User: The target is a bacterial FeoA-like domain-containing protein, from the ferrous iron transporter family: MQMTMDELTVGQKGAVKAINAPKQLKRRLMDMGFTKGVGVEVVKMAPMGDPMEVSLRGYHLCLRKAEARAIELR
The starting binder is a nanobody: QLQLVESGGGLVQAGGSLRLSCTASGSTISMGWFRQGPGKEREFVAYISLYFDSTYYADSVKGRFTISRDNAKNTLYLQMNSLKSEDTAVYYCAAQDARLSPYLVWGKGTRVTVSS

Predicted structure:
Amino acid sequence: MQMTMDELTVGQKGAVKAINAPKQLKRRLMDMGFTKGVGVEVVKMAPMGDPMEVSLRGYHLCLRKAEARAIELR
Amino acid sequence: QLQLVESGGGLVQAGGSLRLSCTASGSTISMGWFRQGPGKEREFVAYISLYFDSTYYADSVKGRFTISRDNAKNTLYLQMNSLKSEDTAVYYCAAQDARLSPYLVWGKGTRVTVSS
Repeated sequence: MQMTMDELTVGQKGAVKAINAPKQLKRRLMDMGFTKGVGVEVVKMAPMGDPMEVSLRGYHLCLRKAEARAIELR
Repeated sequence: QLQLVESGGGLVQAGGSLRLSCTASGSTISMGWFRQGPGKEREFVAYISLYFDSTYYADSVKGRFTISRDNAKNTLYLQMNSLKSEDTAVYYCAAQDARLSPYLVWGKGTRVTVSS
């Protein structure tokens, strides 16, 4: 079953399997630490799912829904 | 492109306080502070989300450091109290641009040296 980070709800965790995005977006997401095997958690979410606050590698950042959709989880 | 300018670094005695500032040239959705000590990798210090109005701190600085923001001035602050020699580092401001894809823009850093 294919699951992406935009499908998680607040408090749910996952692990990055792959980034399915155009070259520039993929590079940016990987540079921010979204690499294979990294644990991620949704900490907060706006009512429409955009943006969300996530944690990975000990820090937080905001993601837009389209960006989270590119992050495939195990 | 979003630019970040840090200031406020310097030499301070252990137990002292210092306040760092970071002014952003454009709109941000989140901001934070990272630091890199001598011979160490860059590590997270503190984060503030402007959308969720939330803050988060590394365990090593909780209770001693306070992150805050002046929205009118587009300026991020880090109030550092009870400084220890272990806090000696170059402190980097980081921000996510509100208009672009999710990537962190980095400042050039400001040096903090804590002497015994």
Where do they meet?

Reply: The nanobody covers the target's strands around E53 and Y59 to C62, the loop holding A46 and P51, and a helical patch that includes R28 and M32. Numbering runs sequentially along each chain, not by an antibody scheme. The structures and binding effects, however plausible, are all computed rather than measured.

User: Predict the consequence of the binder edit L to D at position 100 for target engagement.

Reply: Probably no change. Neither leucine nor aspartate keeps a steady contact with the target, which may be why such different side chains fare alike. The starting sequence remains the best design so far, the one each variant is built on and compared with.

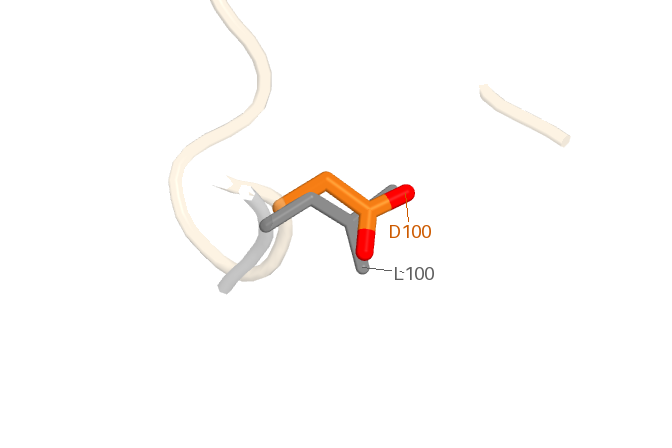
L to D at position 100, with the old side chain gray and the new one orange; target residues, blue in close-ups, are too distant to appear here. Here and below, any dashes link polar atoms that lie close in one sampled model; some don't hold up in repeat predictions, and the text doesn't count them.

User: Say what L to D at position 104 does to the interaction.

Reply: It is predicted to loosen it. L104 rests against the target's M32, whereas the aspartate variant has no reliable placement on the target. A charged group is probably a poor partner for that nonpolar methionine, and L104 stays.

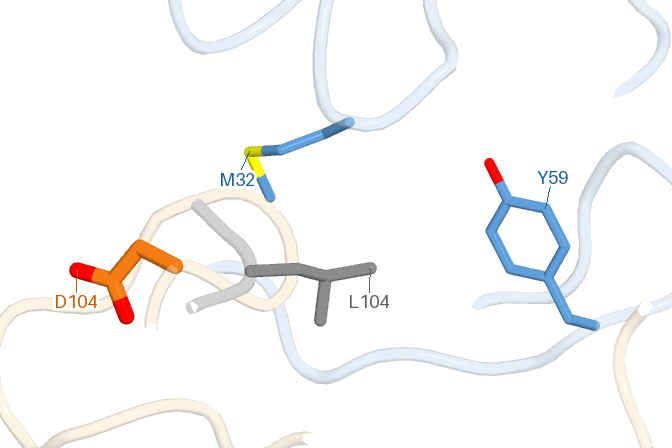
L to D at position 104, with the target's M32 and Y59.

User: True or false: Y to Q at position 56 would cost the binder some binding.

Reply: False; binding is predicted to hold. Y56 lies against the target's H60. Glutamine keeps that contact and adds a hydrogen bond to the histidine's backbone, perhaps making up for the lost ring. With no clear gain, the edit is not kept.

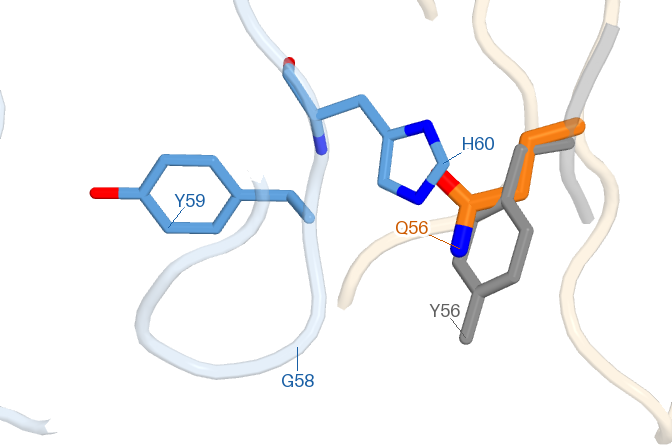
Y to Q at position 56, with the target's G58, Y59 and H60.

User: Does P to L at position 102 strengthen or weaken the complex?

Reply: Neither, as modelled. P102 touches the target's L25, L29, M32 and E67. Leucine retains only L29 and E67 of these, while the binder's S101 gains contact with the target's R64. The changes seem to balance, and proline stays.

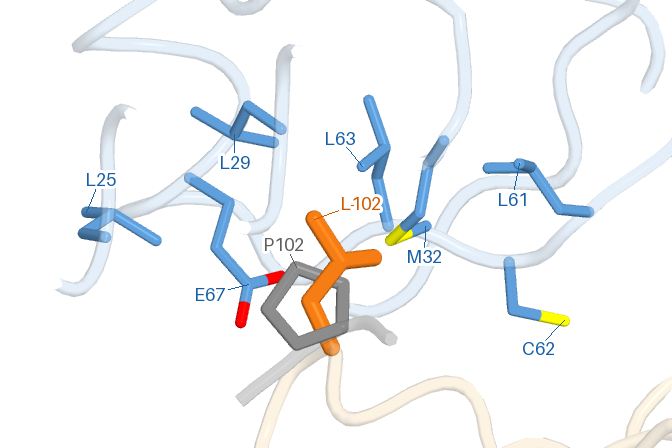
P to L at position 102, with target residues including L25, L29, M32 and E67.

User: Predict how Y to V at position 51 affects engagement.

Reply: Engagement probably stays the same. Y51 sits against the target's loop residues A46 and P51. Valine keeps the proline contact and trades the alanine for the target's C62, so a smaller nonpolar side chain appears adequate. Y51 remains.

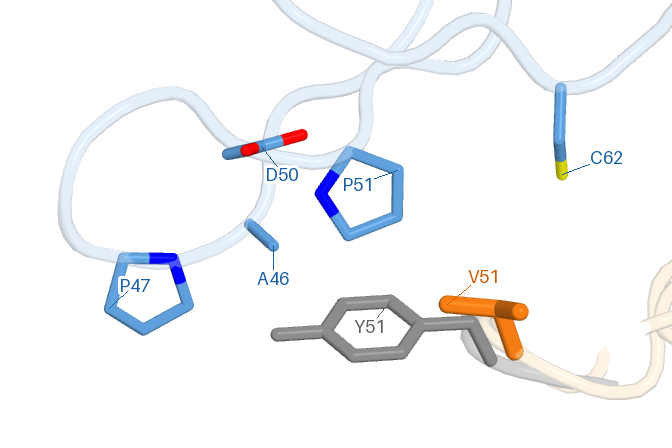
Y to V at position 51, with target residues including A46, P51 and C62.

User: Say what Y to L at position 47, together with L to M at position 104, does to the interaction.

Reply: Nothing notable; the predicted interaction holds. Y47 contacts the target's E53, H60 and L61, while leucine only grazes H60. M104 meets the target's M32 as L104 does, consistent with that spot suiting nonpolar side chains, though the binder's P102 loses its own contact there. The contacts don't explain why these losses cost so little. Neither edit is kept.

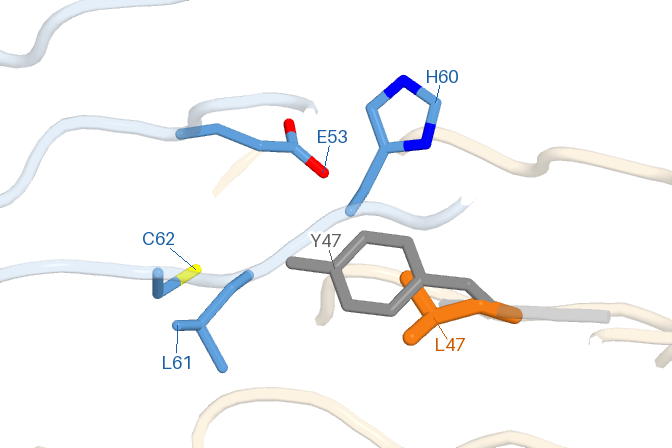
Y to L at position 47, with the target's E53, H60, L61 and C62.

User: True or false: F to E at position 52, with P to I at position 102, would cost some binding.

Reply: True, and the predicted loss is large. F52 nestles among the target's K44, M45, A46, P51, M52, E53 and C62, and P102 lies on the helical patch. With both replaced, no dependable bound arrangement emerges. This variant alone cannot apportion the loss, and both edits are dropped.

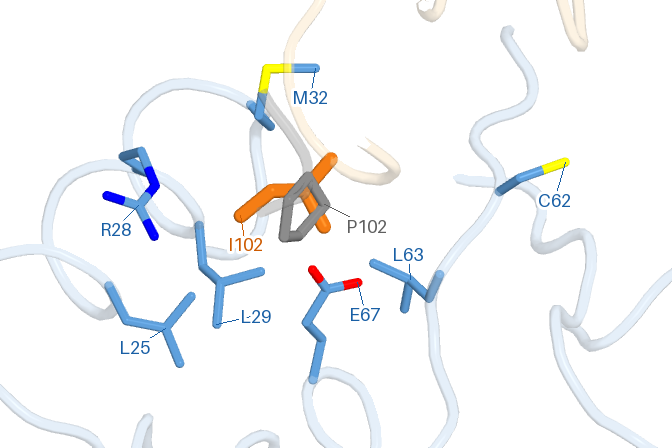
P to I at position 102, with target residues including L25, L29, M32 and E67.

User: Do S to L at position 54 and Y to E at position 56 together strengthen or weaken the complex?

Reply: They weaken it greatly in the prediction, leaving the binder's placement uncertain. S54 touches the target's K44 and hydrogen-bonds to its E53, while Y56 leans on its H60. Leucine's side chain cannot form hydrogen bonds, and a new glutamate might repel the target's E53. Either edit could be responsible, and neither is kept.

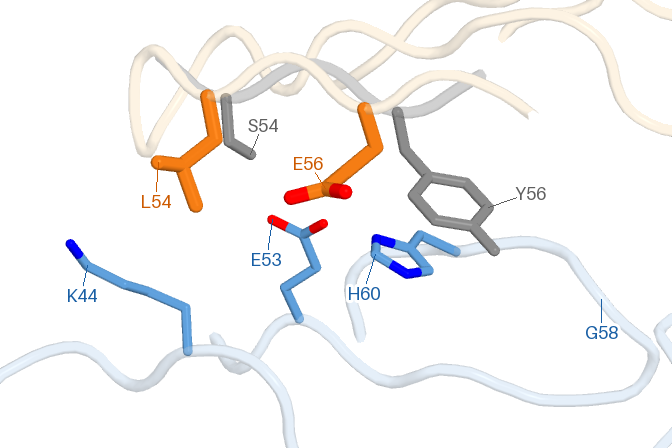
S to L at position 54 and Y to E at position 56, with the target's K44, E53, G58 and H60.

User: Predict the consequence of F to E at position 52 alone.

Reply: Probably far weaker engagement. The phenylalanine's broad contact with the target's strands and loop gives way to no trustworthy fit, so this edit is damaging even with P102 intact. A carboxylate would likely pay heavily to shed water in the largely nonpolar space the ring fills. F52 stays.

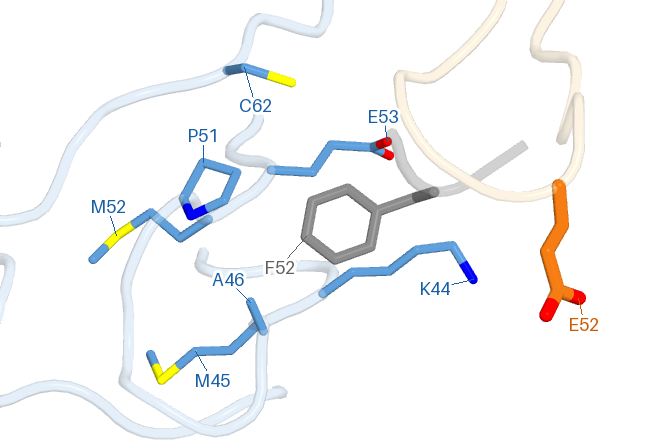
F to E at position 52, laid onto the earlier design's pose, with target residues including M45, P51, M52 and E53.

User: Say what S to T at position 54 does to the interaction.

Reply: The interaction is expected to hold. Threonine, like serine, touches the target's K44 and hydrogen-bonds to its E53. The hydroxyl is preserved and the extra methyl seems to add little, so S54 stays.

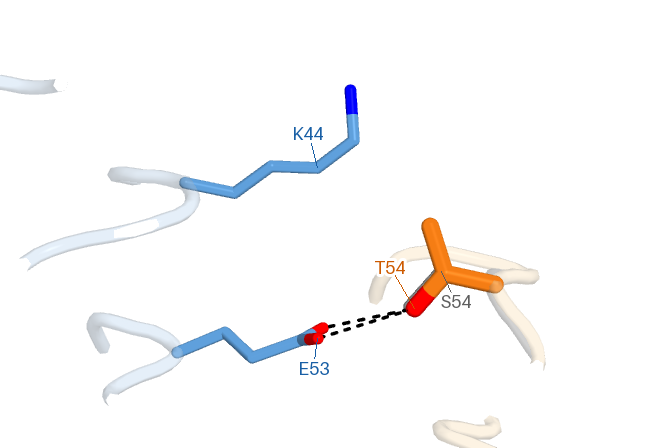
S to T at position 54, with the target's K44 and E53.

User: True or false: S to I at position 49 would cost some binding.

Reply: False; it gains predicted binding. Serine only brushes the target's E53 and C62, whereas isoleucine settles against its E53, H60 and L61, plausibly filling spare room over the strands. The binder's Y47 gives up the target's E53 and H60, and S54 gains a hydrogen bond to the target's K44. This becomes the best design so far.

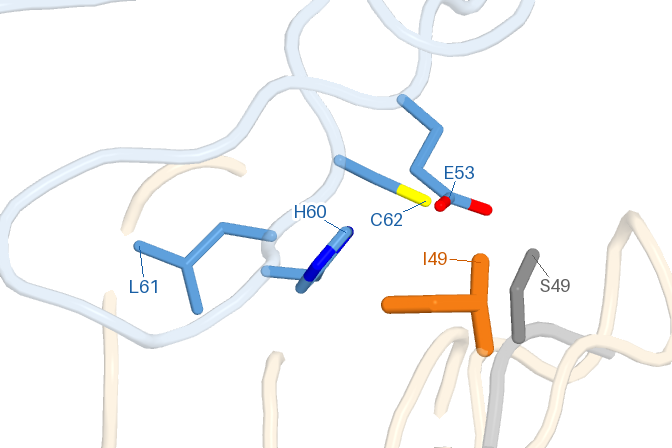
S to I at position 49, with the target's E53, H60, L61 and C62.

User: Does Y to K at position 103 strengthen or weaken the complex?

Reply: It strengthens the modelled complex. Both side chains lie against the target's R28, and elsewhere the binder's I29 picks up contact with the target's P51. Lysine beside arginine offers no charge attraction, so the local contacts don't explain the gain. K103 is carried forward.

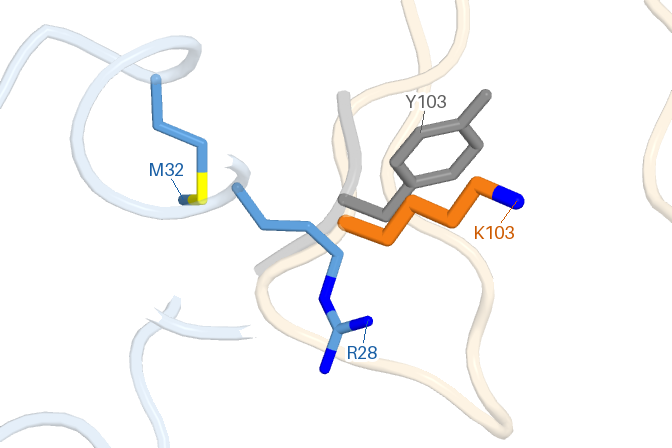
Y to K at position 103, with the target's R28 and M32.

User: Predict what Q to E at position 96 means for engagement.

Reply: Probably weaker engagement. Both residues touch the target's L61 and C62 and hydrogen-bond to the C62 backbone. However, the binder's I29 loses the target's P51, and K103 loses the target's R28. With the shape nearly unchanged, the cost may come from placing a charge where a neutral amide fits. Q96 stays.

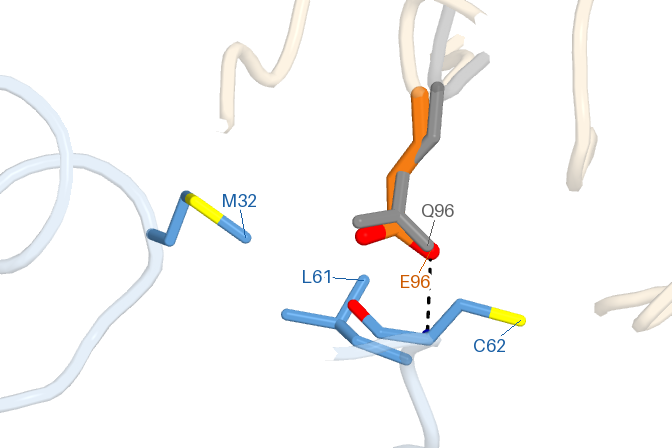
Q to E at position 96, with the target's M32, L61 and C62.

User: Say what L to F at position 50, plus L to D at position 100, does to the interaction.

Reply: The pair is predicted to tighten it. Position 50 has no lasting target contact with either side chain. Position 100, previously free, now hydrogen-bonds through its backbone to the target's R64, while the binder's I29 loses the target's P51. D100 alone is neutral in the starting design and F50 is not seen alone, so neither gets sole credit. Both join the best design so far.

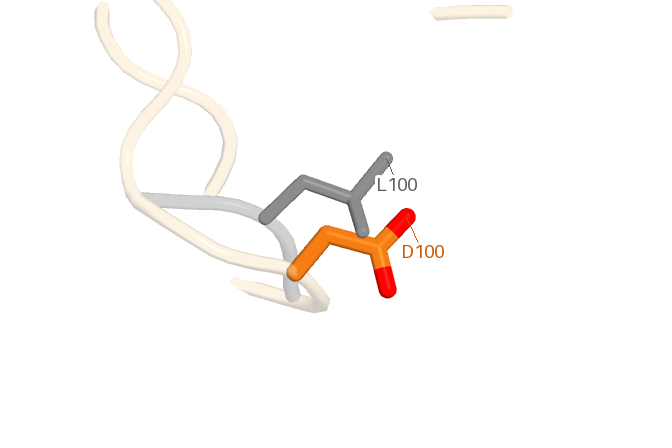
L to D at position 100, with no target residue near enough to draw.

User: True or false: Q to Y at position 96 would cost some binding.

Reply: True; predicted binding falls sharply. Glutamine fits against the target's L61 and C62 and bonds to the backbone there, but the tyrosine variant finds no convincing position. The bulky ring probably cannot reproduce that close fit, and Q96 stays.

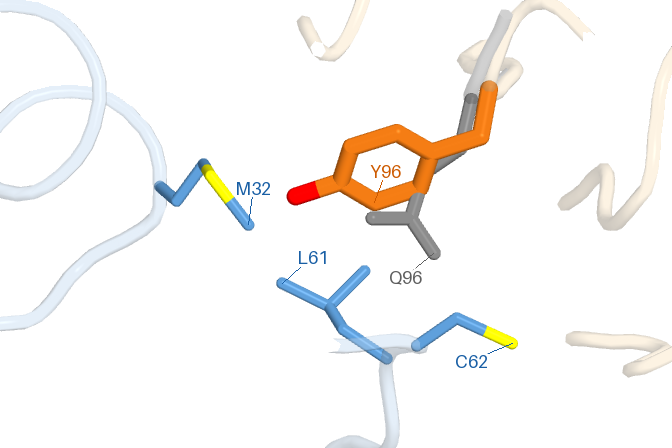
Q to Y at position 96, laid onto the earlier design's pose, with the target's M32, L61 and C62.

User: Does F to I at position 52 strengthen or weaken the complex?

Reply: It weakens the predicted complex severely. F52 spans the target's K44 to A46 and P51 to E53, and with isoleucine the binder cannot be placed reliably. Since glutamate also fares badly, this spot seems to need the size and flat shape of the ring, beyond mere hydrophobicity. F52 is retained.

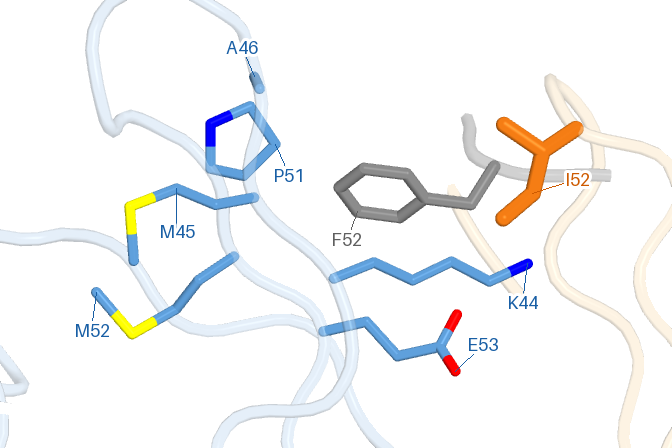
F to I at position 52, laid onto the earlier design's pose, with the target's K44 to A46 and P51 to E53.

User: Predict the consequence of A to D at position 98 for engagement.

Reply: Probably no change. A98 hydrogen-bonds through its backbone to the target's R64, and aspartate forms a salt bridge with that arginine instead. The attraction may only repay the cost of drawing both charges away from water. A98 stays.

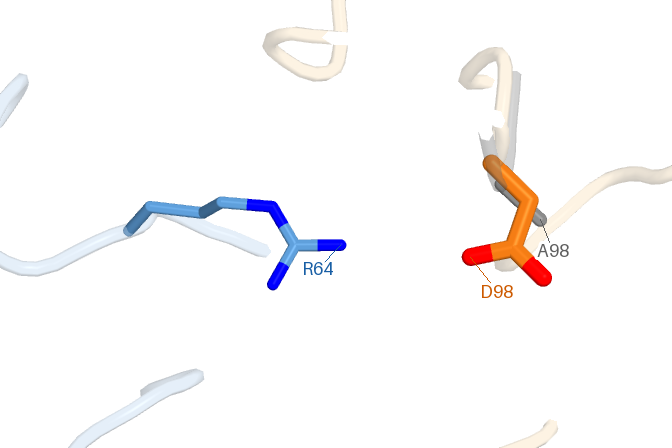
A to D at position 98, with the target's R64.

User: Say what Y to Q at position 47 does to the interaction.

Reply: It tightens the computed interaction. In the best design so far, Y47 touches only the target's L61. Glutamine instead lies against the target's H60 and hydrogen-bonds to both its backbone and side chain, which probably suits this strand better. The binder's F52 gains the target's C62, while I49 loses the target's L61. Q47 is carried forward.

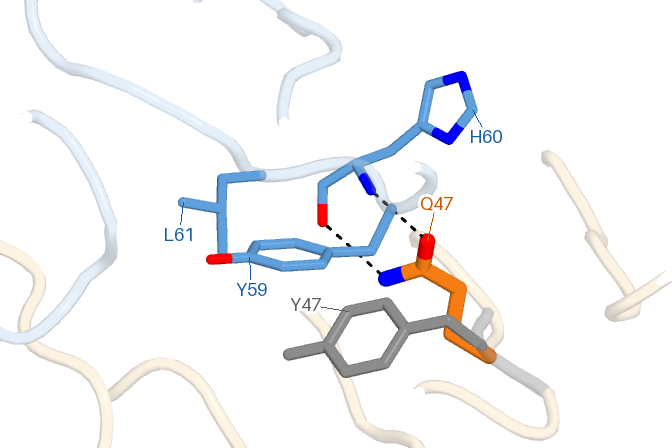
Y to Q at position 47, with the target's Y59, H60 and L61.

User: True or false: D to L at position 100, with K to Y at position 103, would cost some binding.

Reply: False; binding is expected to be retained. L100 loses the backbone bond to the target's R64 and just skims its R28, which Y103 contacts as lysine does. The binder's L104 gains the target's Y59 and L61, possibly compensating. D100 and K103 thus appear dispensable as a pair here, but reverting brings no gain, so they stay.

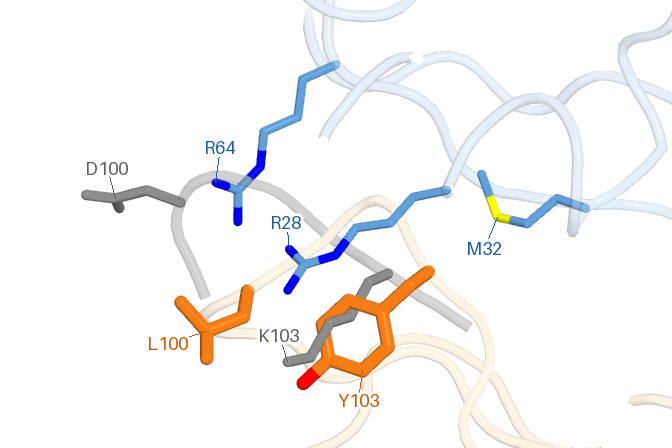
D to L at position 100 and K to Y at position 103, with the target's R28, M32 and R64.

User: Which design is best overall?

Reply: The one carrying Q47, I49, F50, D100 and K103. It is predicted to bind far better than the start, with a confidently modelled interface.
Its sequence is: QLQLVESGGGLVQAGGSLRLSCTASGSTISMGWFRQGPGKEREFVAQIIFYFDSTYYADSVKGRFTISRDNAKNTLYLQMNSLKSEDTAVYYCAAQDARDSPKLVWGKGTRVTVSS

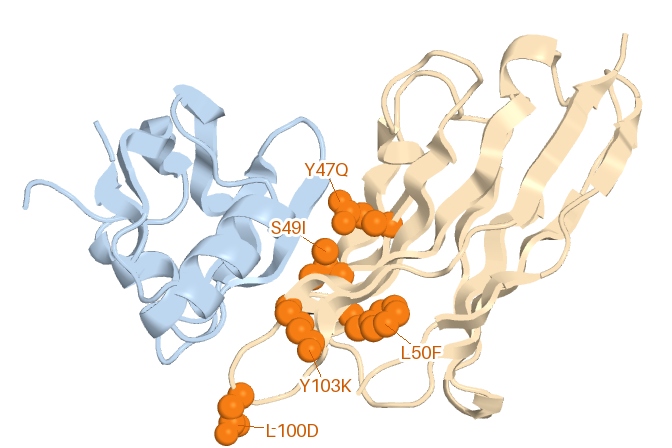
The final complex, with the target pale blue, the binder pale orange and side chains that differ from the start as orange spheres.

User: What does this target want from a binder?

Reply: The predictions favor phenylalanine at binder position 52, against the target's M45, P51 and their neighbors, and a neutral glutamine at 96, bonded to the backbone of the target's C62. Along the strands they favor nonpolar isoleucine at 49 and, alongside it, a hydrogen-bonding amide at 47 for the target's H60. A small hydroxyl side chain at 54 suits the target's K44 and E53, and a nonpolar one at 104 suits its M32.

Binder positions 51, 56, 98, 100 and 102 each tolerate a quite different side chain. The predictions argue against glutamate or isoleucine at 52, glutamate or tyrosine at 96, aspartate at 104, and leucine at 54 combined with glutamate at 56.